Student: The target is sporulation protein YqfC from Halobacteroidaceae: MSQDREFIEELKNKFAELFEMPKDTVLDAPRISMVGNMELTLENHRGIIEYTEDQVRIRINSGQVVISGAELIIADLTKQTVNIKGQIIDISFKF

The starting nanobody, numbered sequentially along its chain, is: QVQLVESGGGLVQTGDSLRLSCAASGRTFVIIAMGWFRQAPGKERELVAAIDWLDGSTYYADFAKGRFTISRDNAKNMLYLRMSSLKPEDTAVYYCAAGVLGPGSSQDNLDVYWGQGTQVTVSS

Predicted complex (target, then binder):
């Protein structure tokens, strides 16, 4: 059995307790701004649920925002804001 | 990949203080959370303290409350543990760990990295 897997589960449990979100559902609409097709900032996200070179999937209040492209990286991440750089080809919403 | 390097361990006497440091380095990663774990001979590894890297919120194991302080320097990607009023029971190898968001992971399924550990020995 891998020590990494056992401690990963323990770490996730402890950090999940630290990251428990308040239940208030304030109307914080997601806001997207872009610099060309090379940089995208999304405000009022609820976390990153998938991150690959070709796709970043982001939870928002009303569903998900899916950023598709090439060489995508998350350049900055806070509790409220995510900044993505790379070649952005498609932005889609899933409600 | 992320590398974590601990430092600051050593031999001290009961009642002394000690500060551990952990440097995180690497490419293409976002630190989401970091923490200190310890393992004494013949015992299981246990969480000492953890910090939410995004907002600075902290958690402490019961045995650490009031004696240990976890802190960070975001600009330098440094994690610290200040230990005071040390006891022989605190003797252990102390490990730095980080939960990291990188390609192929998510905030619900972070990649976890560990340092090599630094020995703390508290003599009676």
């Amino acid at each position: 059995m891998s020590q990494d897997r056992e401690f990963i589960e323990e770490l996730k449990n402890k950090f999940a307790e630290l990251f428990e979100m308040p239940k208030d559902t304030v109307l914080d609409a997601p806001r997207i701004s872009m610099v060309g097709n090379m940089e995208l900032t999304l405000e009022n996200h609820r976390g990153i649920i998938e991150y690959t070179e070709d796709q970043v999937r982001i939870r928002i209040n009303s569903g998900q925002v899916v950023i598709s492209g090439a060489e995508l990286i998350i350049a900055d991440l806070t509790k409220q804001t995510v900044n993505i750089k790379g070649q952005i080809i498609d932005i889609s919403f899933k409600f | 990949q992320v590398q974590l390097v601990e430092s600051g361990g050593g031999l001290v006497q009961t009642g002394d203080s000690l500060r551990l440091s952990c440097a995180a380095s690497g490419r293409t990663f976002v630190i989401i959370a970091m923490g200190w774990f310890r393992q004494a001979p013949g015992k299981e590894r246990e969480l000492v303290a953890a910090i939410d890297w995004l907002d600075g919120s902290t958690y402490y194991a019961d045995f650490a409350k009031g004696r240990f302080t976890i802190s960070r320097d975001n600009a330098k990607n440094m994690l610290y543990l200040r230990m005071s009023s040390l006891k022989p029971e605190d003797t252990a190898v102390y490990y730095c760990a980080a939960g990291v968001l990188g390609p192929g992971s998510s905030q619900d399924n972070l990649d976890v990295y560990w340092g090599q550990g630094t020995q703390v020995t508290v003599s009676s």

Tutor: All structures and outcomes here are computed, by comparing predicted interfaces, rather than measured.

Student: Binder Thr28 in CDR1 grazes target Tyr51 and Ile73, and Leu110 in CDR3 grazes target Ile8. What happens to affinity with T28N and L110P?

Tutor: Predicted affinity holds about steady, so the starting design remains the reference. Pro110 settles against target Ile8 and Phe19, while binder Gln107 loses target Gly47, perhaps an even trade.

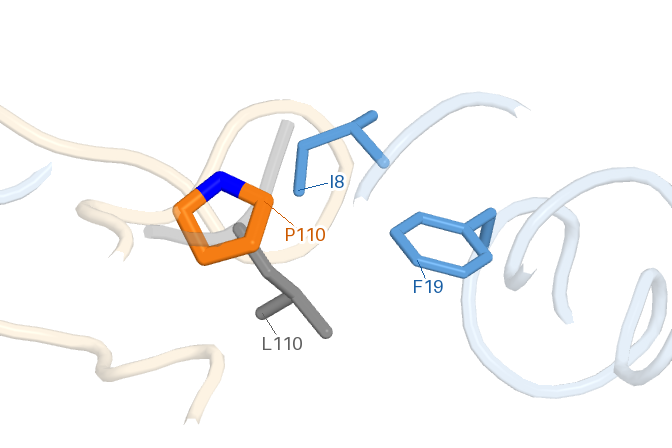
L110P beside target Ile8 and Phe19, with the old side chain gray, the new one orange and target residues blue. Only one of the repeated predictions is pictured each time, with dashes for its possible hydrogen bonds; a bond that most other predictions lack is treated as absent in the text.

Student: In CDR3, Gly104 and Gln107 make backbone hydrogen bonds with target Tyr51 and Ile48 respectively, and Asp108 brushes target Lys12 and Arg59. Do G104Y, Q107W and D108Q make a weaker binder?

Tutor: Yes, far weaker in prediction, with no reliable placement on the target. Bulky rings may keep the backbones from pairing.

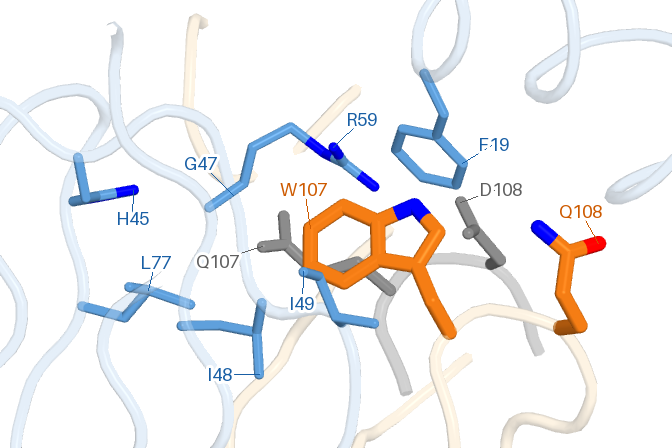
Q107W and D108Q near target Gly47, Ile48, Ile49 and Arg59.

Student: Binder Leu101 rests on target Ile48, Tyr51 and Ile74, and Ser105 bonds to that tyrosine's backbone. With L101R and S105E, gain, loss or no real change?

Tutor: A large predicted loss, again without a dependable pose. Putting a charge into that hydrophobic patch could be costly, though either change may be responsible.

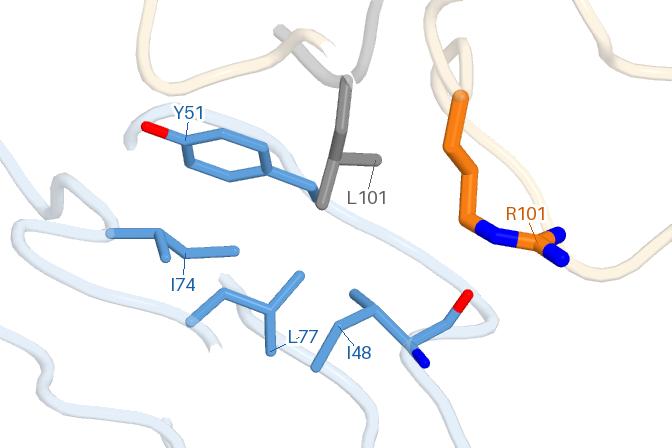
L101R laid onto the reference pose, with target Ile48, Tyr51, Ile74 and Leu77.

Student: Gly99 in CDR3 has no lasting target contact, while Gln107 lies against target Gly47 and Ile48. Do G99T and Q107S weaken or strengthen the grip?

Tutor: They strengthen the modelled grip, and this variant becomes the reference. Thr99 reaches target Phe15, and Ser107 keeps the hydrogen bonds to target Ile48. The pose shifts, costing binder Ser105 its backbone bond. Covering the phenylalanine plausibly helps, but neither change is isolated.

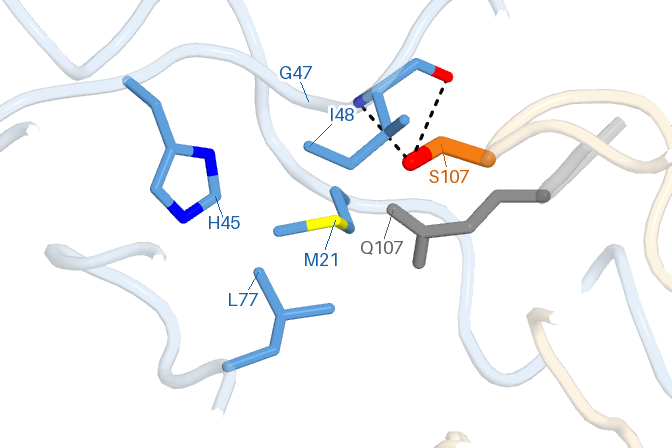
Q107S beside target Gly47, Ile48 and Leu77.

Student: Binder Ser107 now holds target Gly47 and Ile48, and Val112 in CDR3 leans on target Lys12. Would binding suffer with S107Q and V112E?

Tutor: Yes, predicted binding suffers. Gln107 adds target Phe15, but binder Ala33 and Ala50 lose it. Glu112 lies against target Ile8, perhaps a poor neighbor for a charge in this pose.

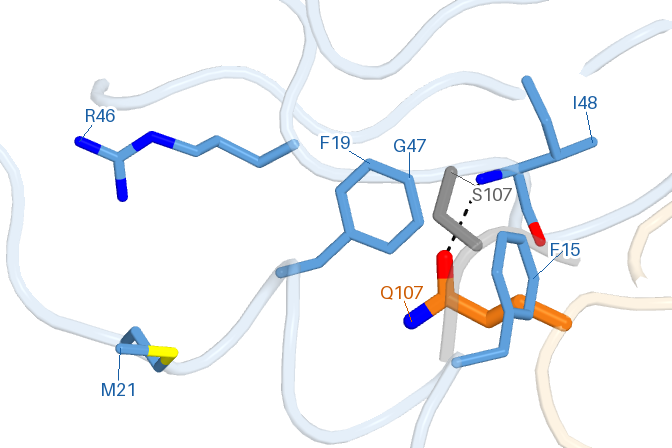
S107Q among target Phe15, Gly47 and Ile48.

Student: Binder Pro103 in CDR3 sits on target Tyr51. What happens to affinity if P103Q joins S107Q and V112E?

Tutor: Computed affinity stays about level with the reference, which stands. Gln103 keeps target Tyr51, reaches Glu53 and hydrogen-bonds to the Leu72 backbone. Only P103Q separates this variant from the previous one, so it appears to recover the deficit, possibly through that longer, polar reach.

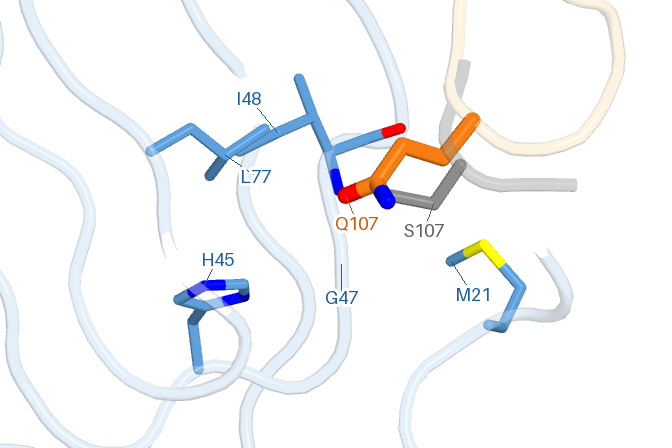
S107Q beside target Met21, Gly47 and Ile48.

Student: Binder Gly102 skims target Tyr51, Ser106 rests on target Ile49, and Ser107 pairs with target Ile48. Do G102N, S106D and S107E make a weaker binder?

Tutor: Yes, much weaker by prediction. Glu107 forms a salt bridge with target Arg59 but loses Gly47, and Asp106 only grazes target Ile49 and its neighbors, including Glu50. Acids may fit poorly along this partly hydrophobic, partly acidic strand.

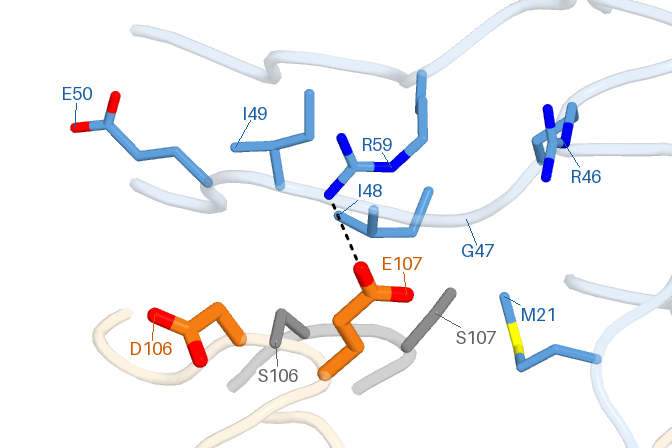
S107E and S106D near target Ile48, Ile49, Glu50 and Arg59.

Student: Binder Ile51 in CDR2 brushes target Phe19, Ser105 brushes target Glu50 and Tyr51, and Ser107 still pairs with target Ile48. With I51R, S105Y and S107K, gain, loss or no real change?

Tutor: A large computed loss. Tyr105 gains a backbone bond with target Tyr51, but Lys107 switches its pairing to target Ile49 and approaches the positive Arg59. Binder Asp52 also loses its salt bridge to target Lys79. Repulsion and the slipped pairing may both contribute.

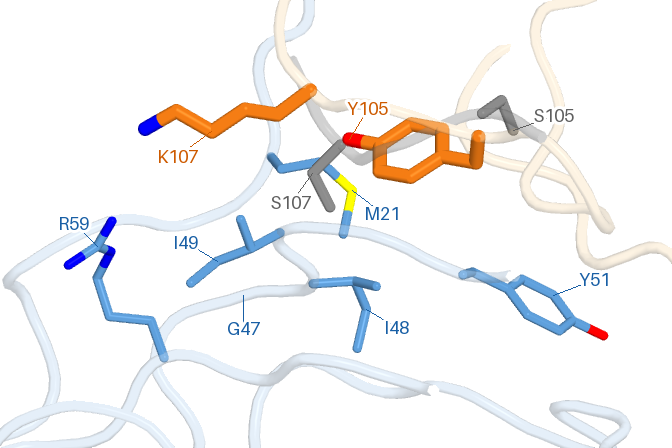
S107K and S105Y near target Ile48, Ile49, Tyr51 and Arg59.

Student: Binder Pro103 sits on target Tyr51, Leu110 bonds through its backbone to target Lys12, and Val112 touches that lysine too. Do P103Q, L110P and V112E weaken or strengthen the grip?

Tutor: They strengthen the predicted grip, and all three enter the reference. Gln103 meets target Thr52 and Glu53, and Pro110 rests on target Lys12. Glu112 hydrogen-bonds to the backbone of target Leu11 and Lys12, despite the like charge of Glu10 nearby. Proline may stiffen the loop so that the glutamate seats well.

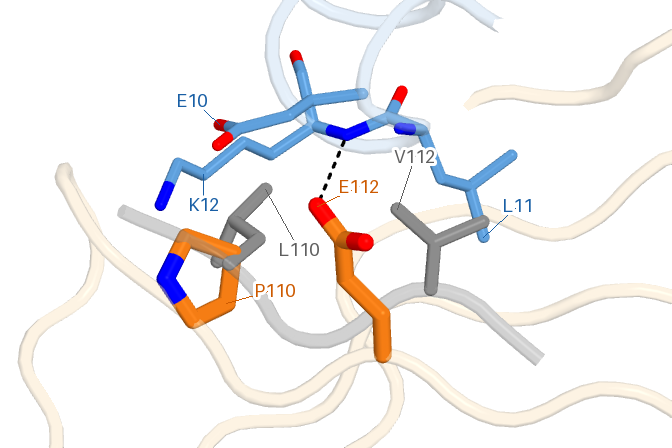
V112E and L110P beside target Glu10, Leu11 and Lys12.

Student: In CDR3, Ala98 grazes target Leu11 and Phe15, Asn109 hydrogen-bonds to target Lys12, and Pro110 lies against that lysine. Would binding suffer with A98W, N109Y and P110E?

Tutor: Yes, severely in the model, which finds no convincing pose. Two large rings may crowd the target helix or distort a loop that has also lost its proline.

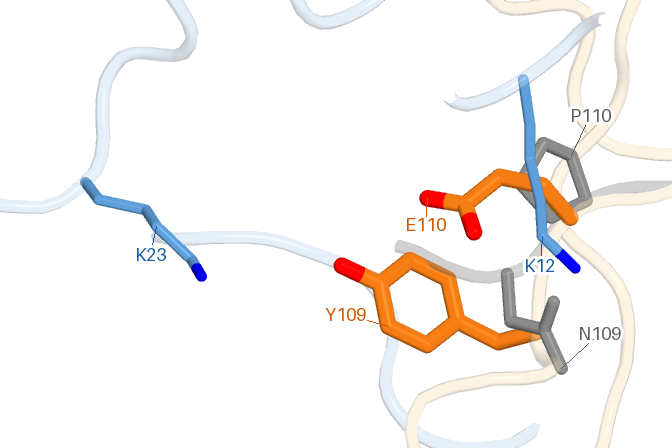
N109Y and P110E laid onto the reference pose, with target Lys12 and Lys23.

Student: Binder Thr28 now rests on target Ile73. At the base of CDR3, Ala97 contacts target Leu11 and Tyr113 grazes it. What happens to affinity with T28Q, A97I and Y113H?

Tutor: Predicted affinity falls sharply. Gln28 adds target Glu53, but Ile97 meets target Ile8 instead of Leu11, and His113 has no lasting contact. Binder Phe37, Tyr59 and Thr99 lose target Phe15, Phe19 and Leu11 respectively, suggesting that isoleucine displaces the helix.

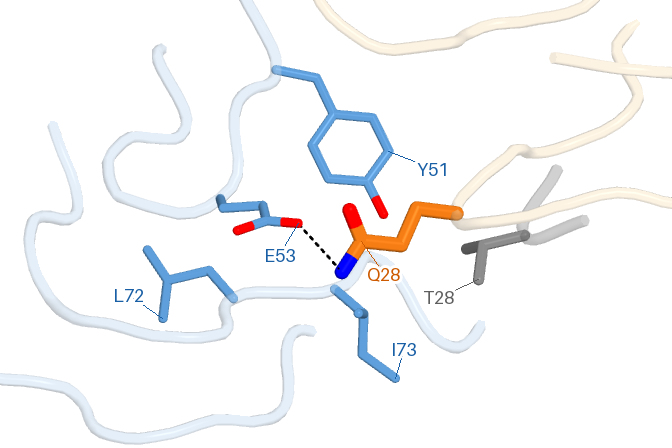
T28Q near target Glu53 and Ile73.

Student: With binder Thr28 on target Ile73 and Ser107 bonded to target Ile48, do T28N and S107Q make a weaker binder?

Tutor: No, a stronger one in prediction, and it becomes the reference. Asn28 stays on target Ile73, while Gln107 keeps the bonds and adds packing against target Ile48. That small difference hardly explains the gain. Both changes appeared earlier in variants that did not improve, so context seems to matter.

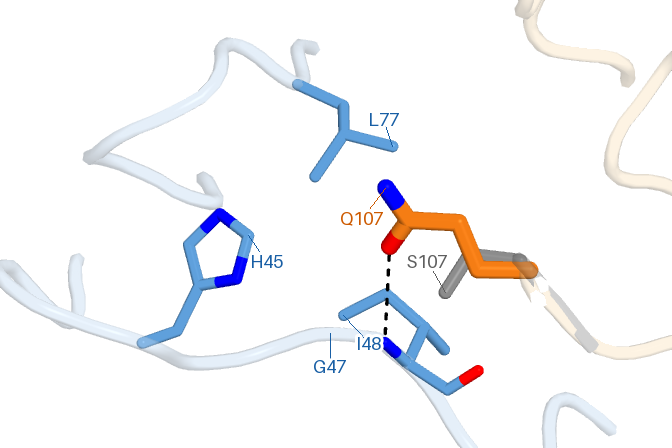
S107Q beside target Gly47, Ile48 and Leu77.

Student: In CDR2, Asp52 touches target Phe19 and forms a salt bridge with Lys79, and Tyr59 covers target Leu18 and Phe19. Binder Gln107 holds target Ile48. With D52Y, Y59F and Q107S, gain, loss or no real change?

Tutor: A large predicted loss. The pose shifts, Tyr52 takes over target Leu18 and Phe19, and Phe59 moves to target Lys14. The salt bridge goes, along with other helix contacts. Ser107 keeps its bonds and served in earlier references, so I suspect the CDR2 changes.

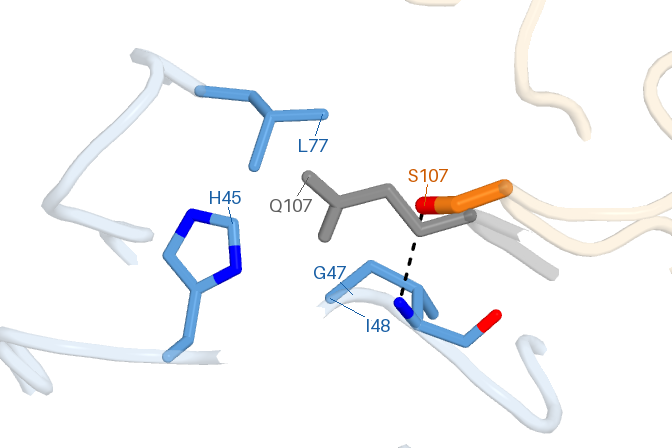
Q107S beside target Gly47, Ile48 and Leu77.

Student: Binder Ala33 in CDR1 touches target Phe15 and Phe19, Asp108 forms a salt bridge with target Arg59, and Glu112 bonds to the target Lys12 backbone. Do A33L, D108Q and E112L weaken or strengthen the grip?

Tutor: They weaken the modelled grip, so the reference stays. Leu33 adds target Leu11 and Leu18, but the pose shifts and binder Phe37, Ala50 and Asp52 lose their phenylalanine contacts. Gln108 trades the salt bridge for a bond to target Lys12, and Leu112 moves to target Asp4 and Ile8. The added bulk may rearrange the packing more than it improves it.

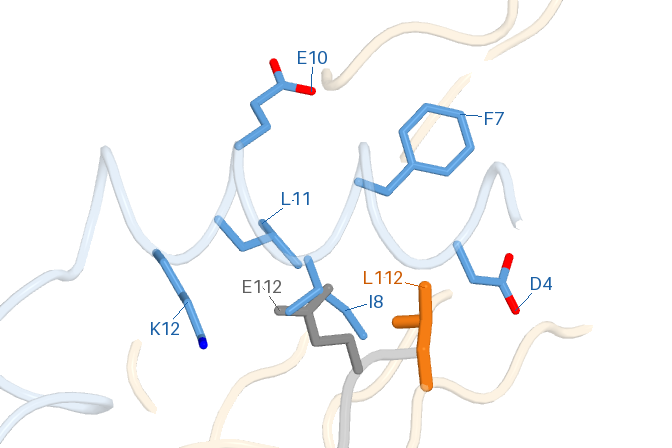
E112L near target Asp4, Ile8, Leu11 and Lys12.

Student: Binder Tyr59 covers target Leu18 and Phe19, Leu101 lies on target Ile48 and Tyr51, and Glu112 holds target Leu11 and Lys12. Would binding suffer with Y59N, L101A and E112G?

Tutor: No, it is predicted to hold about steady, and the reference is kept. Asn59 retains target Leu18, while Ala101 and Gly112 make only glancing contact. Binder Gln103 loses contacts too, but Arg27 gains a salt bridge with target Glu53, and Asn28 reaches target Tyr51 and Thr52. CDR1 may be compensating.

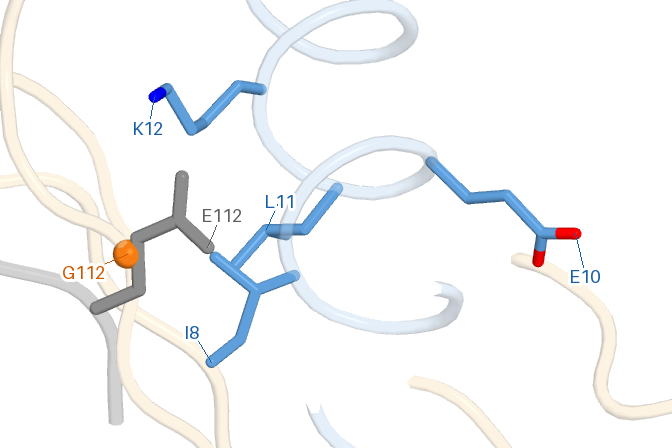
E112G near target Ile8, Leu11 and Lys12.

Student: Binder Asn28 rests on target Ile73, and Ile51 brushes target Phe19. Binder Gln103 spans target Tyr51 to Glu53 and bonds to the Leu72 backbone. What happens to affinity with N28H, I51Y and Q103R?

Tutor: Predicted affinity rises, making this the reference. All three new residues keep their predecessors' contacts. Elsewhere, binder Leu54 gains a backbone bond with target Lys79, Ser57 reaches target Phe19, and Leu101 regains target Ile74. Arginine may suit the acidic surroundings of target Glu53, though no single change can take the credit.

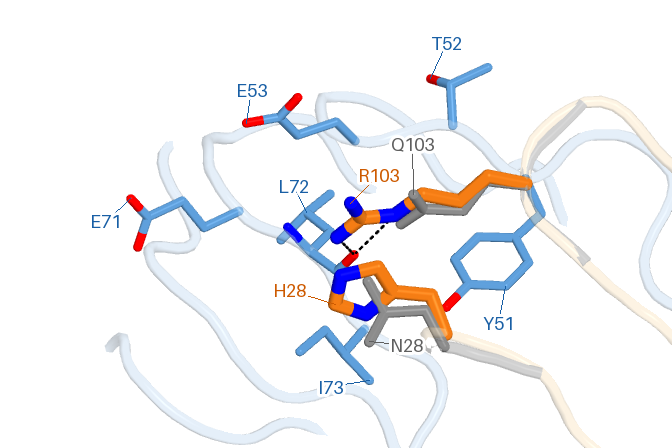
Q103R and N28H near target Tyr51, Glu53, Leu72 and Ile73.

Student: Which design is best overall?

Tutor: That last variant, predicted to bind far better than the start, with a confidently modelled interface. It carries T28H, I51Y, G99T, P103R, L110P and V112E: QVQLVESGGGLVQTGDSLRLSCAASGRHFVIIAMGWFRQAPGKERELVAAYDWLDGSTYYADFAKGRFTISRDNAKNMLYLRMSSLKPEDTAVYYCAATVLGRGSSQDNPDEYWGQGTQVTVSS

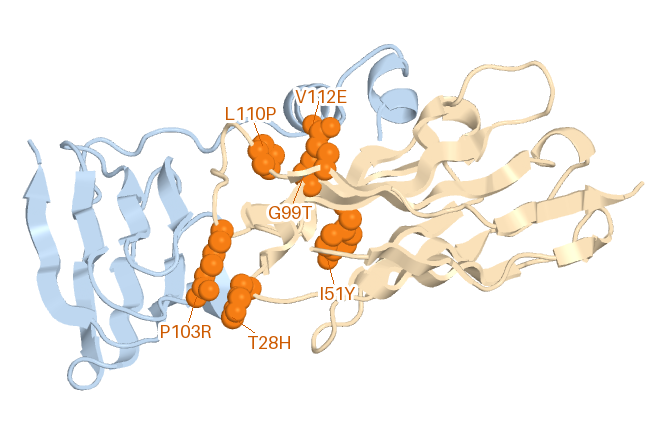
The final complex, with the target pale blue, the binder pale orange and side chains differing from the start as orange spheres.

Student: What does this target want from a binder?

Tutor: The predictions favor hydrophobic cover for target Phe7, Leu11, Phe15, Leu18 and Phe19, supplied by binder Phe37, Leu47, Tyr59 and Trp114, with small residues at 33, 50, 97 and 99. Binder Asn109, Pro110 and Glu112 gather around target Lys12.

Along the target's strands, they favor backbone pairing from binder Gly104 to target Tyr51, and from an uncharged residue at 107 to target Ile48. A long polar or basic side chain at 103 reaches target Glu53 and Leu72. Binder Val30, Leu54 and Leu101 supply hydrophobic contact around target Ile74 and Leu77, although alanine at 101 is tolerated in one combination. Binder Asp52 and Asp55 complement target Lys79.

Since the changes came in groups, the cautions are inferences. The predictions disfavor added bulk at binder 33, 97, 98, 104 and 109, charges at 101 and 105 to 107, and losing the salt bridge from binder Asp52 to target Lys79.